User: My target is a cupin from Bacteroidota: MEVASFNEDLQFGDKISTKVILESPFSKEIRILLKEGQVMKEHKTNFPIVVQVLEGEIDFGAEGEVHNFKSGGIVALEGNIPHDLTAIKDSVVRLTLSKSDQVERVENVVKESNK

My starting minibinder is: SAALEEARRRLRPELRGEMEKSIRKYLEFAREYGNSRGERRELLEAYRGYFLFALDTAVFLAFIENQEVSQREMEALKAELAREFGREFEAAGQ

Computed backbone of the complex, before any changes:
């Protein structure tokens, strides 16, 4: 069992900051802190993501749309979809990076085959 | 650029550690459980997938924290590192 909190040591600064809060076999959970007006320029990851606003307010841009999220707002994107993010207020954002389960799956198959 | 060089410096220790871990895990499982070339190839492919996730994560976090660097520059860095460490995976799989 892995236990952590997104709400410890919140330090907003002149640069966007990240912290890996929790890692499990299926995801890496990352806290992103953005001060009002900070912009995460258009980018993408190769893996699926979930973005959730824990506190604050952001504009999330992807696929030609812009969605305003307040606390509780959530979006899922497949891998390789460009997106950007603008903090309307000081915001605490949860980013979930989905892992490939290929390593664990193959290791288990090999173990079962050799028993 | 200076921002790109700073991002590169931040990535290397994290990426190297995860790369080395992936290679070590491959060798560990191949030695203990891999009885055929097919099983070793499957383990190699699986650990290559994990390496790519670790690489993508590391580059993404560096980009978030270094917004002066363009996405194109970060993609180029990702490709360069994938090529560099991909050779180590090929060598370890033999």
């Amino acid at each position: 069992m892995e236990v952590a909190s997104f709400n410890e040591d919140l330090q907003f600064g002149d640069k966007i900051s990240t912290k890996v809060i929790l890692e499990s076999p299926f995801s890496k959970e990352i806290r992103i802190l953005l001060k009002e007006g900070q912009v995460m320029k258009e980018h993408k990851t190769n893996f699926p993501i979930v973005v959730q606003v824990l506190e604050g307010e952001i504009d999330f841009g992807a696929e030609g749309e812009v969605h305003n999220f307040k606390s509780g707002g959530i979006v899922a994107l497949e891998g390789n979809i460009p997106h950007d993010l603008t903090a309307i207020k000081d915001s605490v954002v949860r980013l979930t990076l989905s892992k490939s389960d290929q390593v664990e799956r193959v290791e288990n198959v090999v173990k079962e085959s050799n028993k | 650029s200076a921002a790109l060089e700073e991002a590169r410096r931040r990535l290397r220790p994290e990426l190297r550690g995860e790369m080395e871990k992936s290679i070590r895990k491959y060798l560990e499982f191949a030695r203990e459980y891999g009885n055929s070339r097919g099983e070793r190839r499957e383990l190699l492919e699986a650990y290559r997938g994990y390496f790519l996730f670790a690489l993508d994560t590391a580059v993404f976090l560096a980009f978030i924290e270094n917004q002066e660097v363009s996405q194109r520059e970060m993609e180029a860095l990702k490709a360069e590192l994938a090529r560099e460490f991909g050779r180590e995976f090929e060598a370890a799989g033999q």

How does it sit?

Expert: The binder's second helix carries most of the interface. Its Phe53, Phe60, Leu61 and Ile64 lie against the target's strands and loops, while Leu43, Ala46 and Tyr47 meet a target helix. All structures, gains, losses and neutral effects here are computed, not measured.

User: Is Asp56Leu in the binder an upgrade?

Expert: No, a large predicted downgrade. Asp56 rests against target Thr45, Asn46 and Phe47 and hydrogen-bonds to the Asn46 backbone. Leucine's side chain cannot make that bond, which may be why the variant has no reliable placement.

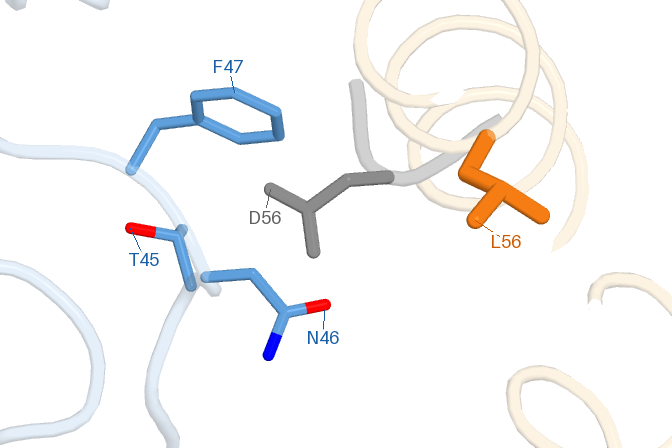
Asp56Leu is overlaid on the earlier pose, with the old side chain gray, the new one orange, and target Thr45, Asn46 and Phe47 blue. In every panel, a dashed line is a polar contact in that particular model; the text counts only contacts that most of the models share.

User: How should Glu65Trp rank against the baseline, the best design so far?

Expert: Far below it, as modelled. Glu65 hydrogen-bonds to the backbone and side chain of target Thr18. A bulky indole probably cannot substitute, though the variant's position is too uncertain to read new contacts.

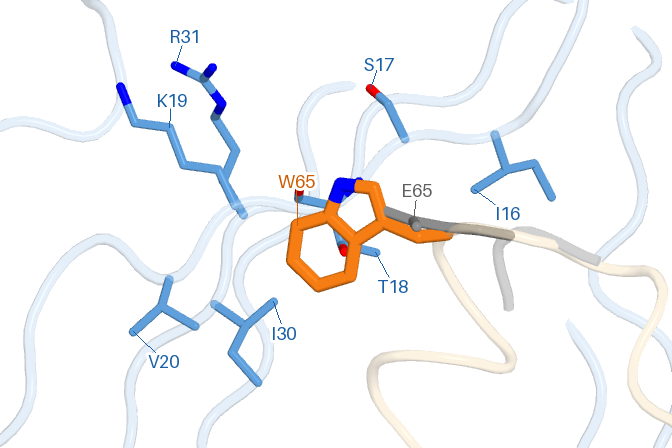
Glu65Trp is overlaid on the earlier pose near target Ser17, Thr18 and Ile30.

User: Before I order Gln71Arg, does it hurt binding?

Expert: No, it is predicted to be essentially neutral. Gln71, on the third helix, touches target His43. Arginine instead forms a salt bridge with target Glu42 but approaches positive Lys44, so the effects may cancel.

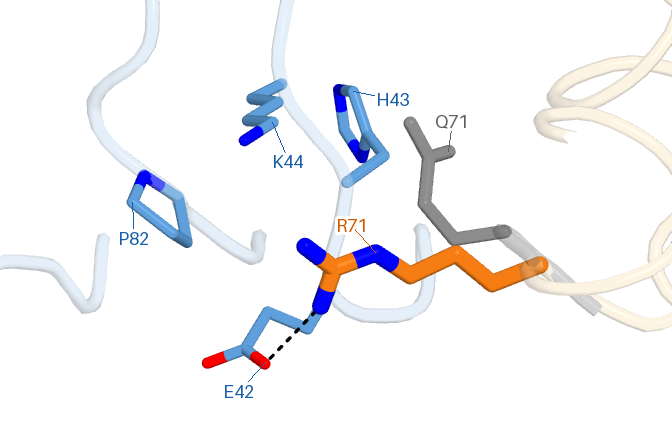
Gln71Arg is shown with target Glu42, His43 and Lys44.

User: Is Asp56Val an upgrade?

Expert: No, a steep computed downgrade, with no dependable binding arrangement. Like leucine, valine has no side-chain group to bond with the target's Asn46 backbone, suggesting that hydrophobic contact cannot replace this polar link.

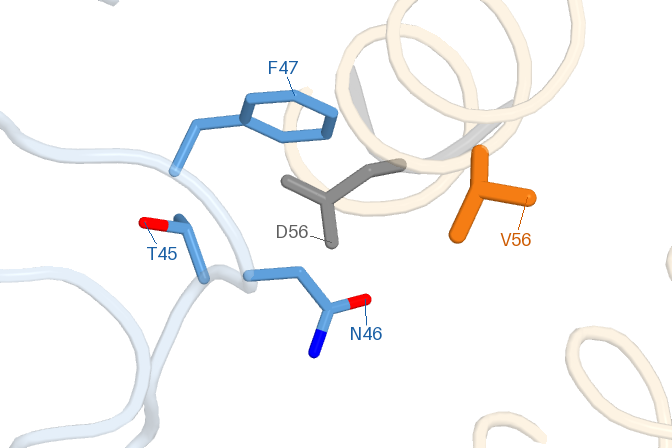
Asp56Val is overlaid on the earlier pose beside target Thr45, Asn46 and Phe47.

User: Where does Tyr50Arg rank?

Expert: Far above the baseline in predicted binding, so it is carried forward. Tyr50, on the second helix, only grazes target Glu23 and Val103. Arginine lies against Val103 and forms salt bridges with target Asp101 and Glu104. A long, positive side chain appears to suit this acidic patch.

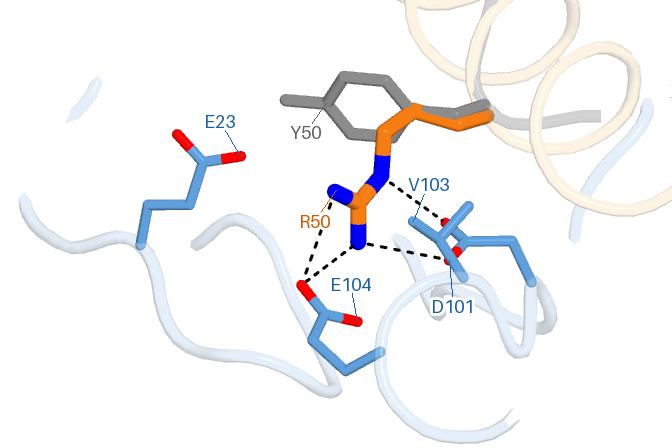
Tyr50Arg is shown with target Glu23, Asp101, Val103 and Glu104.

User: Would Ile64Ser hurt binding?

Expert: No, the expected effect is about neutral. Ile64 nestles against target Ile16, Thr18 and Met40. Serine keeps only Thr18 but hydrogen-bonds to it, perhaps offsetting the lost packing. Isoleucine stays.

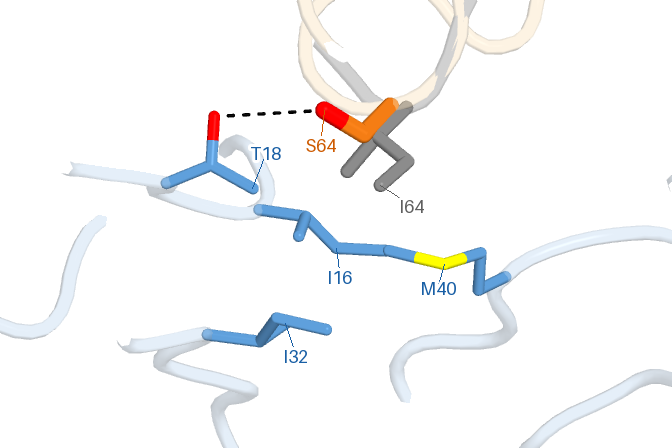
Ile64Ser is shown with target Ile16, Thr18 and Met40.

User: Is Gln71Glu an upgrade?

Expert: No, more of a predicted sidegrade. Glutamate keeps the contact with target His43 and sits near negative Glu42, apparently at little cost.

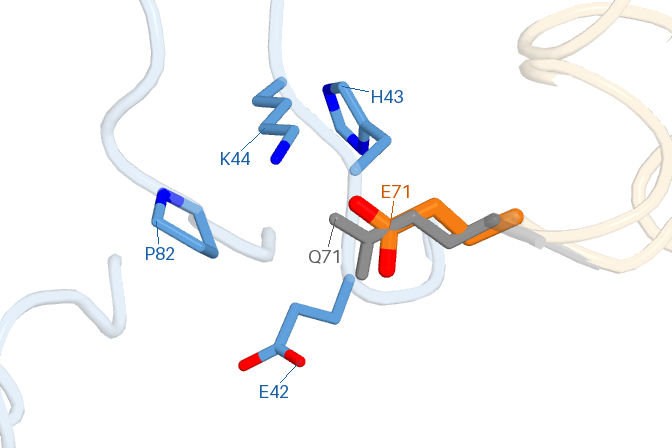
Gln71Glu appears beside target Glu42, His43 and Lys44.

User: How does Gly49Lys compare with the baseline?

Expert: Level with it, as computed. Gly49, on the second helix, hardly reaches the target. Lysine meets target Ser100 and Asp101 and hydrogen-bonds to the Ser100 backbone. The contacts don't explain why this brings no gain.

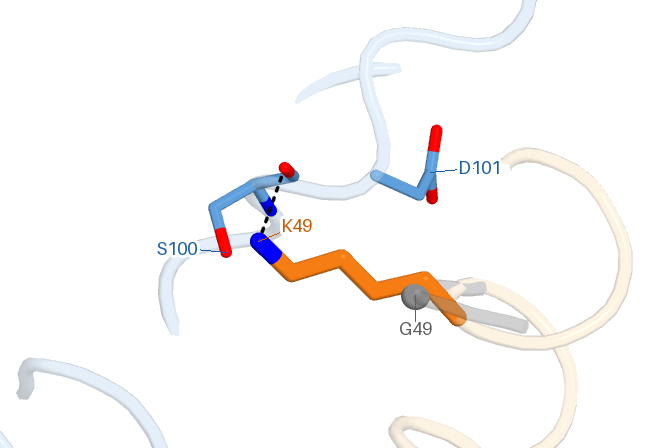
Gly49Lys is shown with target Ser100 and Asp101.

User: Before Glu68Gln goes on the order sheet, does it hurt binding?

Expert: No, it is modelled as essentially neutral. Either residue at this loop position only brushes target Lys41, so the charge seems to matter little in this baseline.

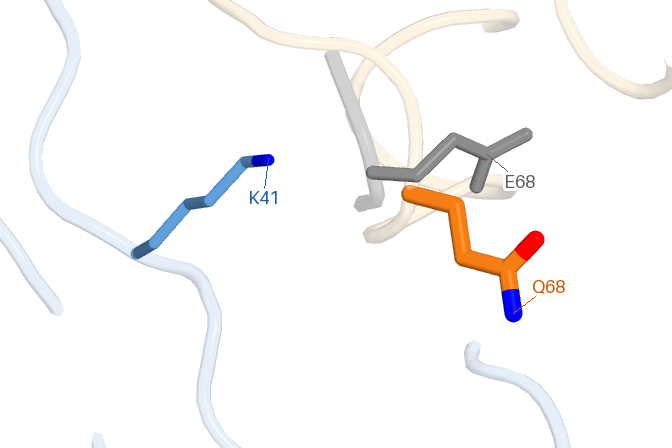
Glu68Gln appears beside target Lys41.

User: Is Phe63Leu an upgrade?

Expert: No, a predicted downgrade. The Phe63 ring, on the second helix, leans on target Lys41 and His43, while leucine holds no stable contact, probably for lack of reach. Binder Phe29 and Tyr33 also lose some packing against the target helix.

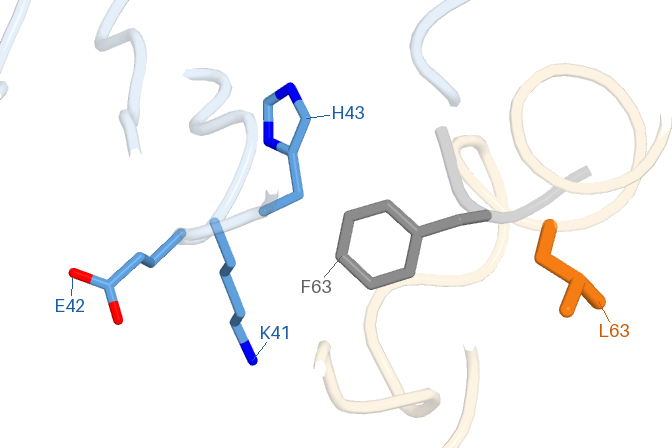
Phe63Leu is shown with target Lys41, Glu42 and His43.

User: Where should the Leu15Glu variant rank?

Expert: Level with the baseline in the predictions. Leu15, on the first helix, scarcely meets target Lys28. Glutamate forms a salt bridge with it, but binder Glu18 loses its own, so the lysine seemingly just changes partners.

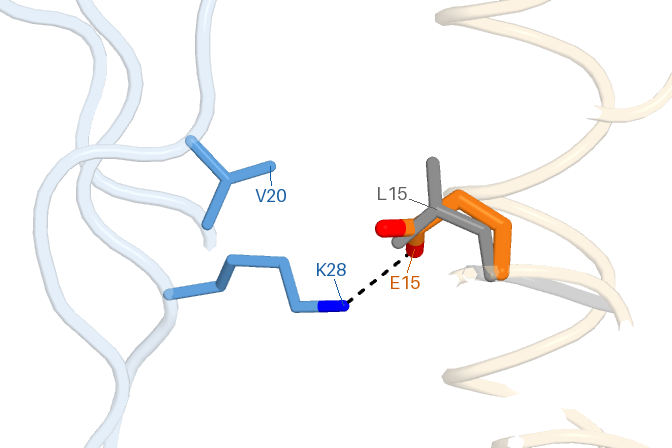
Leu15Glu appears with target Val20 and Lys28.

User: Does Gln71Met hurt binding?

Expert: No, it is computed to be about neutral. Methionine extends the contact from target His43 to Glu42, Lys44 and Pro82, while binder Glu65 and Gln67 lose some packing. Given the arginine and glutamate variants, position 71 looks tolerant.

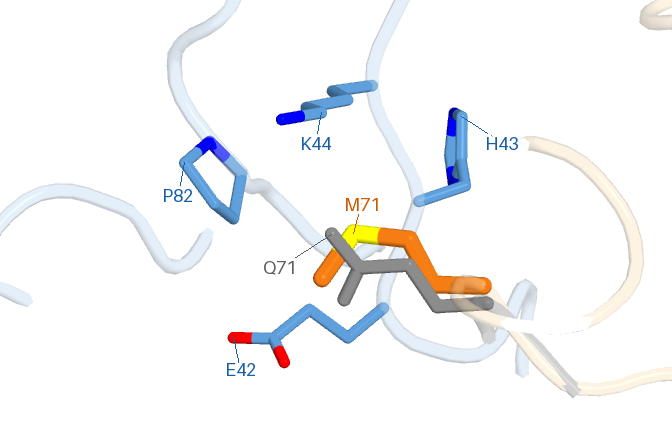
Gln71Met is shown with target Glu42, His43, Lys44 and Pro82.

User: Is Phe60Tyr an upgrade?

Expert: Yes, a predicted upgrade, and it joins the baseline. Tyrosine keeps phenylalanine's contacts with target His43, Thr45 and Leu95, adds Lys44 and Leu97, and hydrogen-bonds to His83. The hydroxyl plausibly satisfies a polar partner while the ring preserves the packing. Binder Asp56 also gains a hydrogen bond to target Thr45.

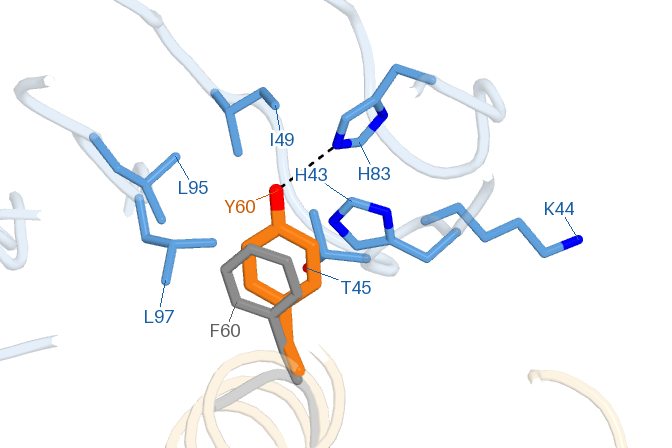
Phe60Tyr is shown among target His43, Thr45, His83, Leu95 and Leu97.

User: How should Gln67Glu be ranked?

Expert: Below the baseline, as modelled. Gln67, in a binder loop, lies against target Met40 and Lys41 and hydrogen-bonds to the Lys41 backbone. Glutamate retains only the bond from its own backbone to Lys41, probably because a carboxylate cannot donate a hydrogen bond as the amide does.

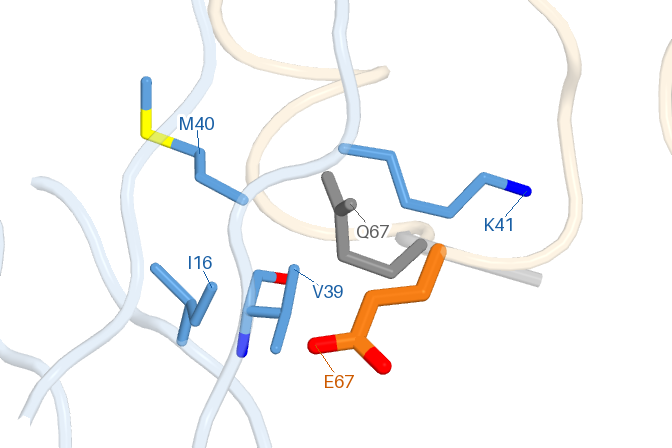
Gln67Glu appears with target Val39, Met40 and Lys41.

User: Before I order Asn35Ala/Gln71Ala, does the pair hurt binding?

Expert: No, it is predicted to help, and both edits are kept. Loop residue Asn35 gives up a hydrogen bond to target Asn114, and Gln71 its contact with target His43. The alanines merely skim target Val110 and Glu42, respectively. Elsewhere, binder Glu68 gains a salt bridge with target Lys15, while binder Arg50 loses its bridge to Glu104. These contacts don't clearly explain the gain, and neither edit can be credited alone.

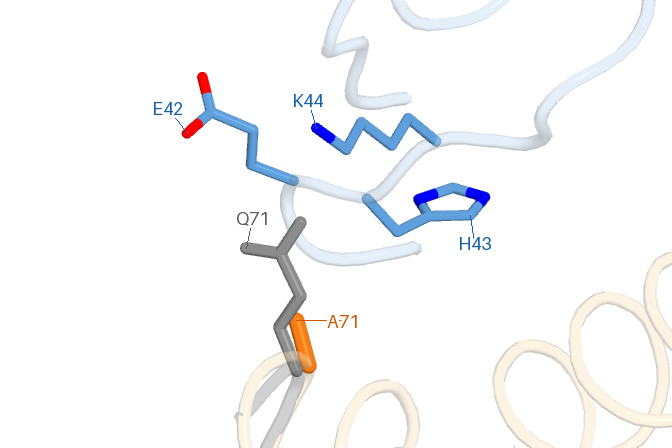
Gln71Ala is shown with target Glu42, His43 and Lys44.

User: Is Arg48Tyr an upgrade?

Expert: No, a computed downgrade. Neither side chain at this second-helix position holds a lasting target contact. Binder Ala46 loses touch with target Gln102 and binder Glu18 nears negative target Glu23, but the cause is unclear and possibly indirect.

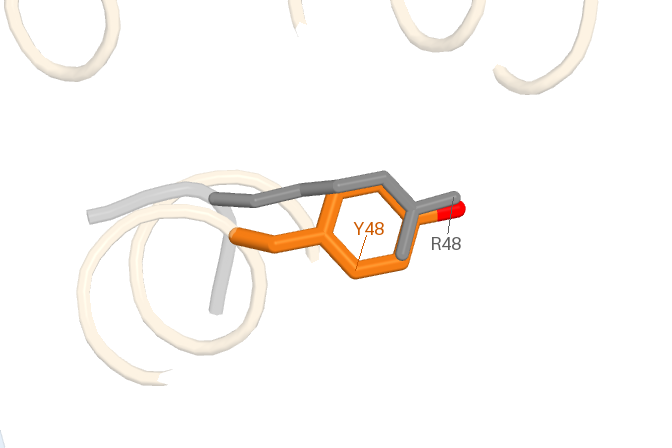
Arg48Tyr is shown with no target residue close enough to draw.

User: Which design ranks highest overall?

Expert: The Asn35Ala/Tyr50Arg/Phe60Tyr/Gln71Ala variant, which ranks far above the start in predicted binding and has a confidently modelled interface: SAALEEARRRLRPELRGEMEKSIRKYLEFAREYGASRGERRELLEAYRGRFLFALDTAVYLAFIENQEVSAREMEALKAELAREFGREFEAAGQ

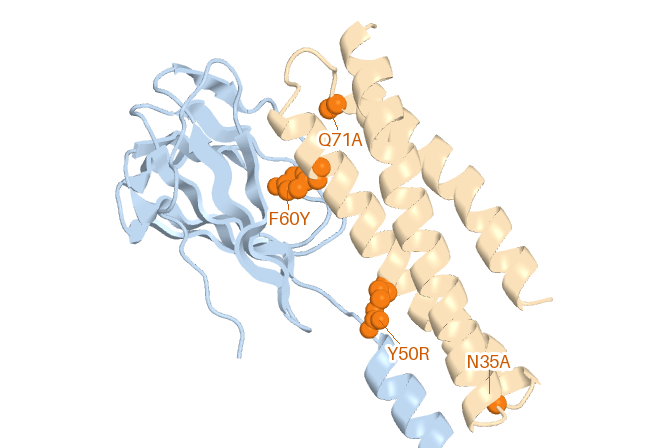
The final complex shows the target in pale blue and the binder in pale orange, with side chains that differ from the start as orange spheres.

User: What does this target want from a binder?

Expert: The predictions favor a hydrophobic helix face held by specific polar contacts: arginine at 50 by target Asp101, aspartate at 56 for the target's Asn46 backbone, glutamate at 65 for target Thr18, and glutamine at 67 for target Lys41. They also favor aromatic rings, with tyrosine at 60 reaching target His83 and phenylalanine at 63 against target His43. Binder Phe29, Leu43, Tyr47, Phe53 and Leu61 supply further packing, though no variant tests them.

Binder positions 15, 49, 64, 68 and 71 tolerate the single edits tried, and extra contacts there bring no clear predicted gain. The predictions argue most strongly against hydrophobic replacements at 56 and tryptophan at 65, and also against leucine at 63, a negative charge at 67 and tyrosine at 48.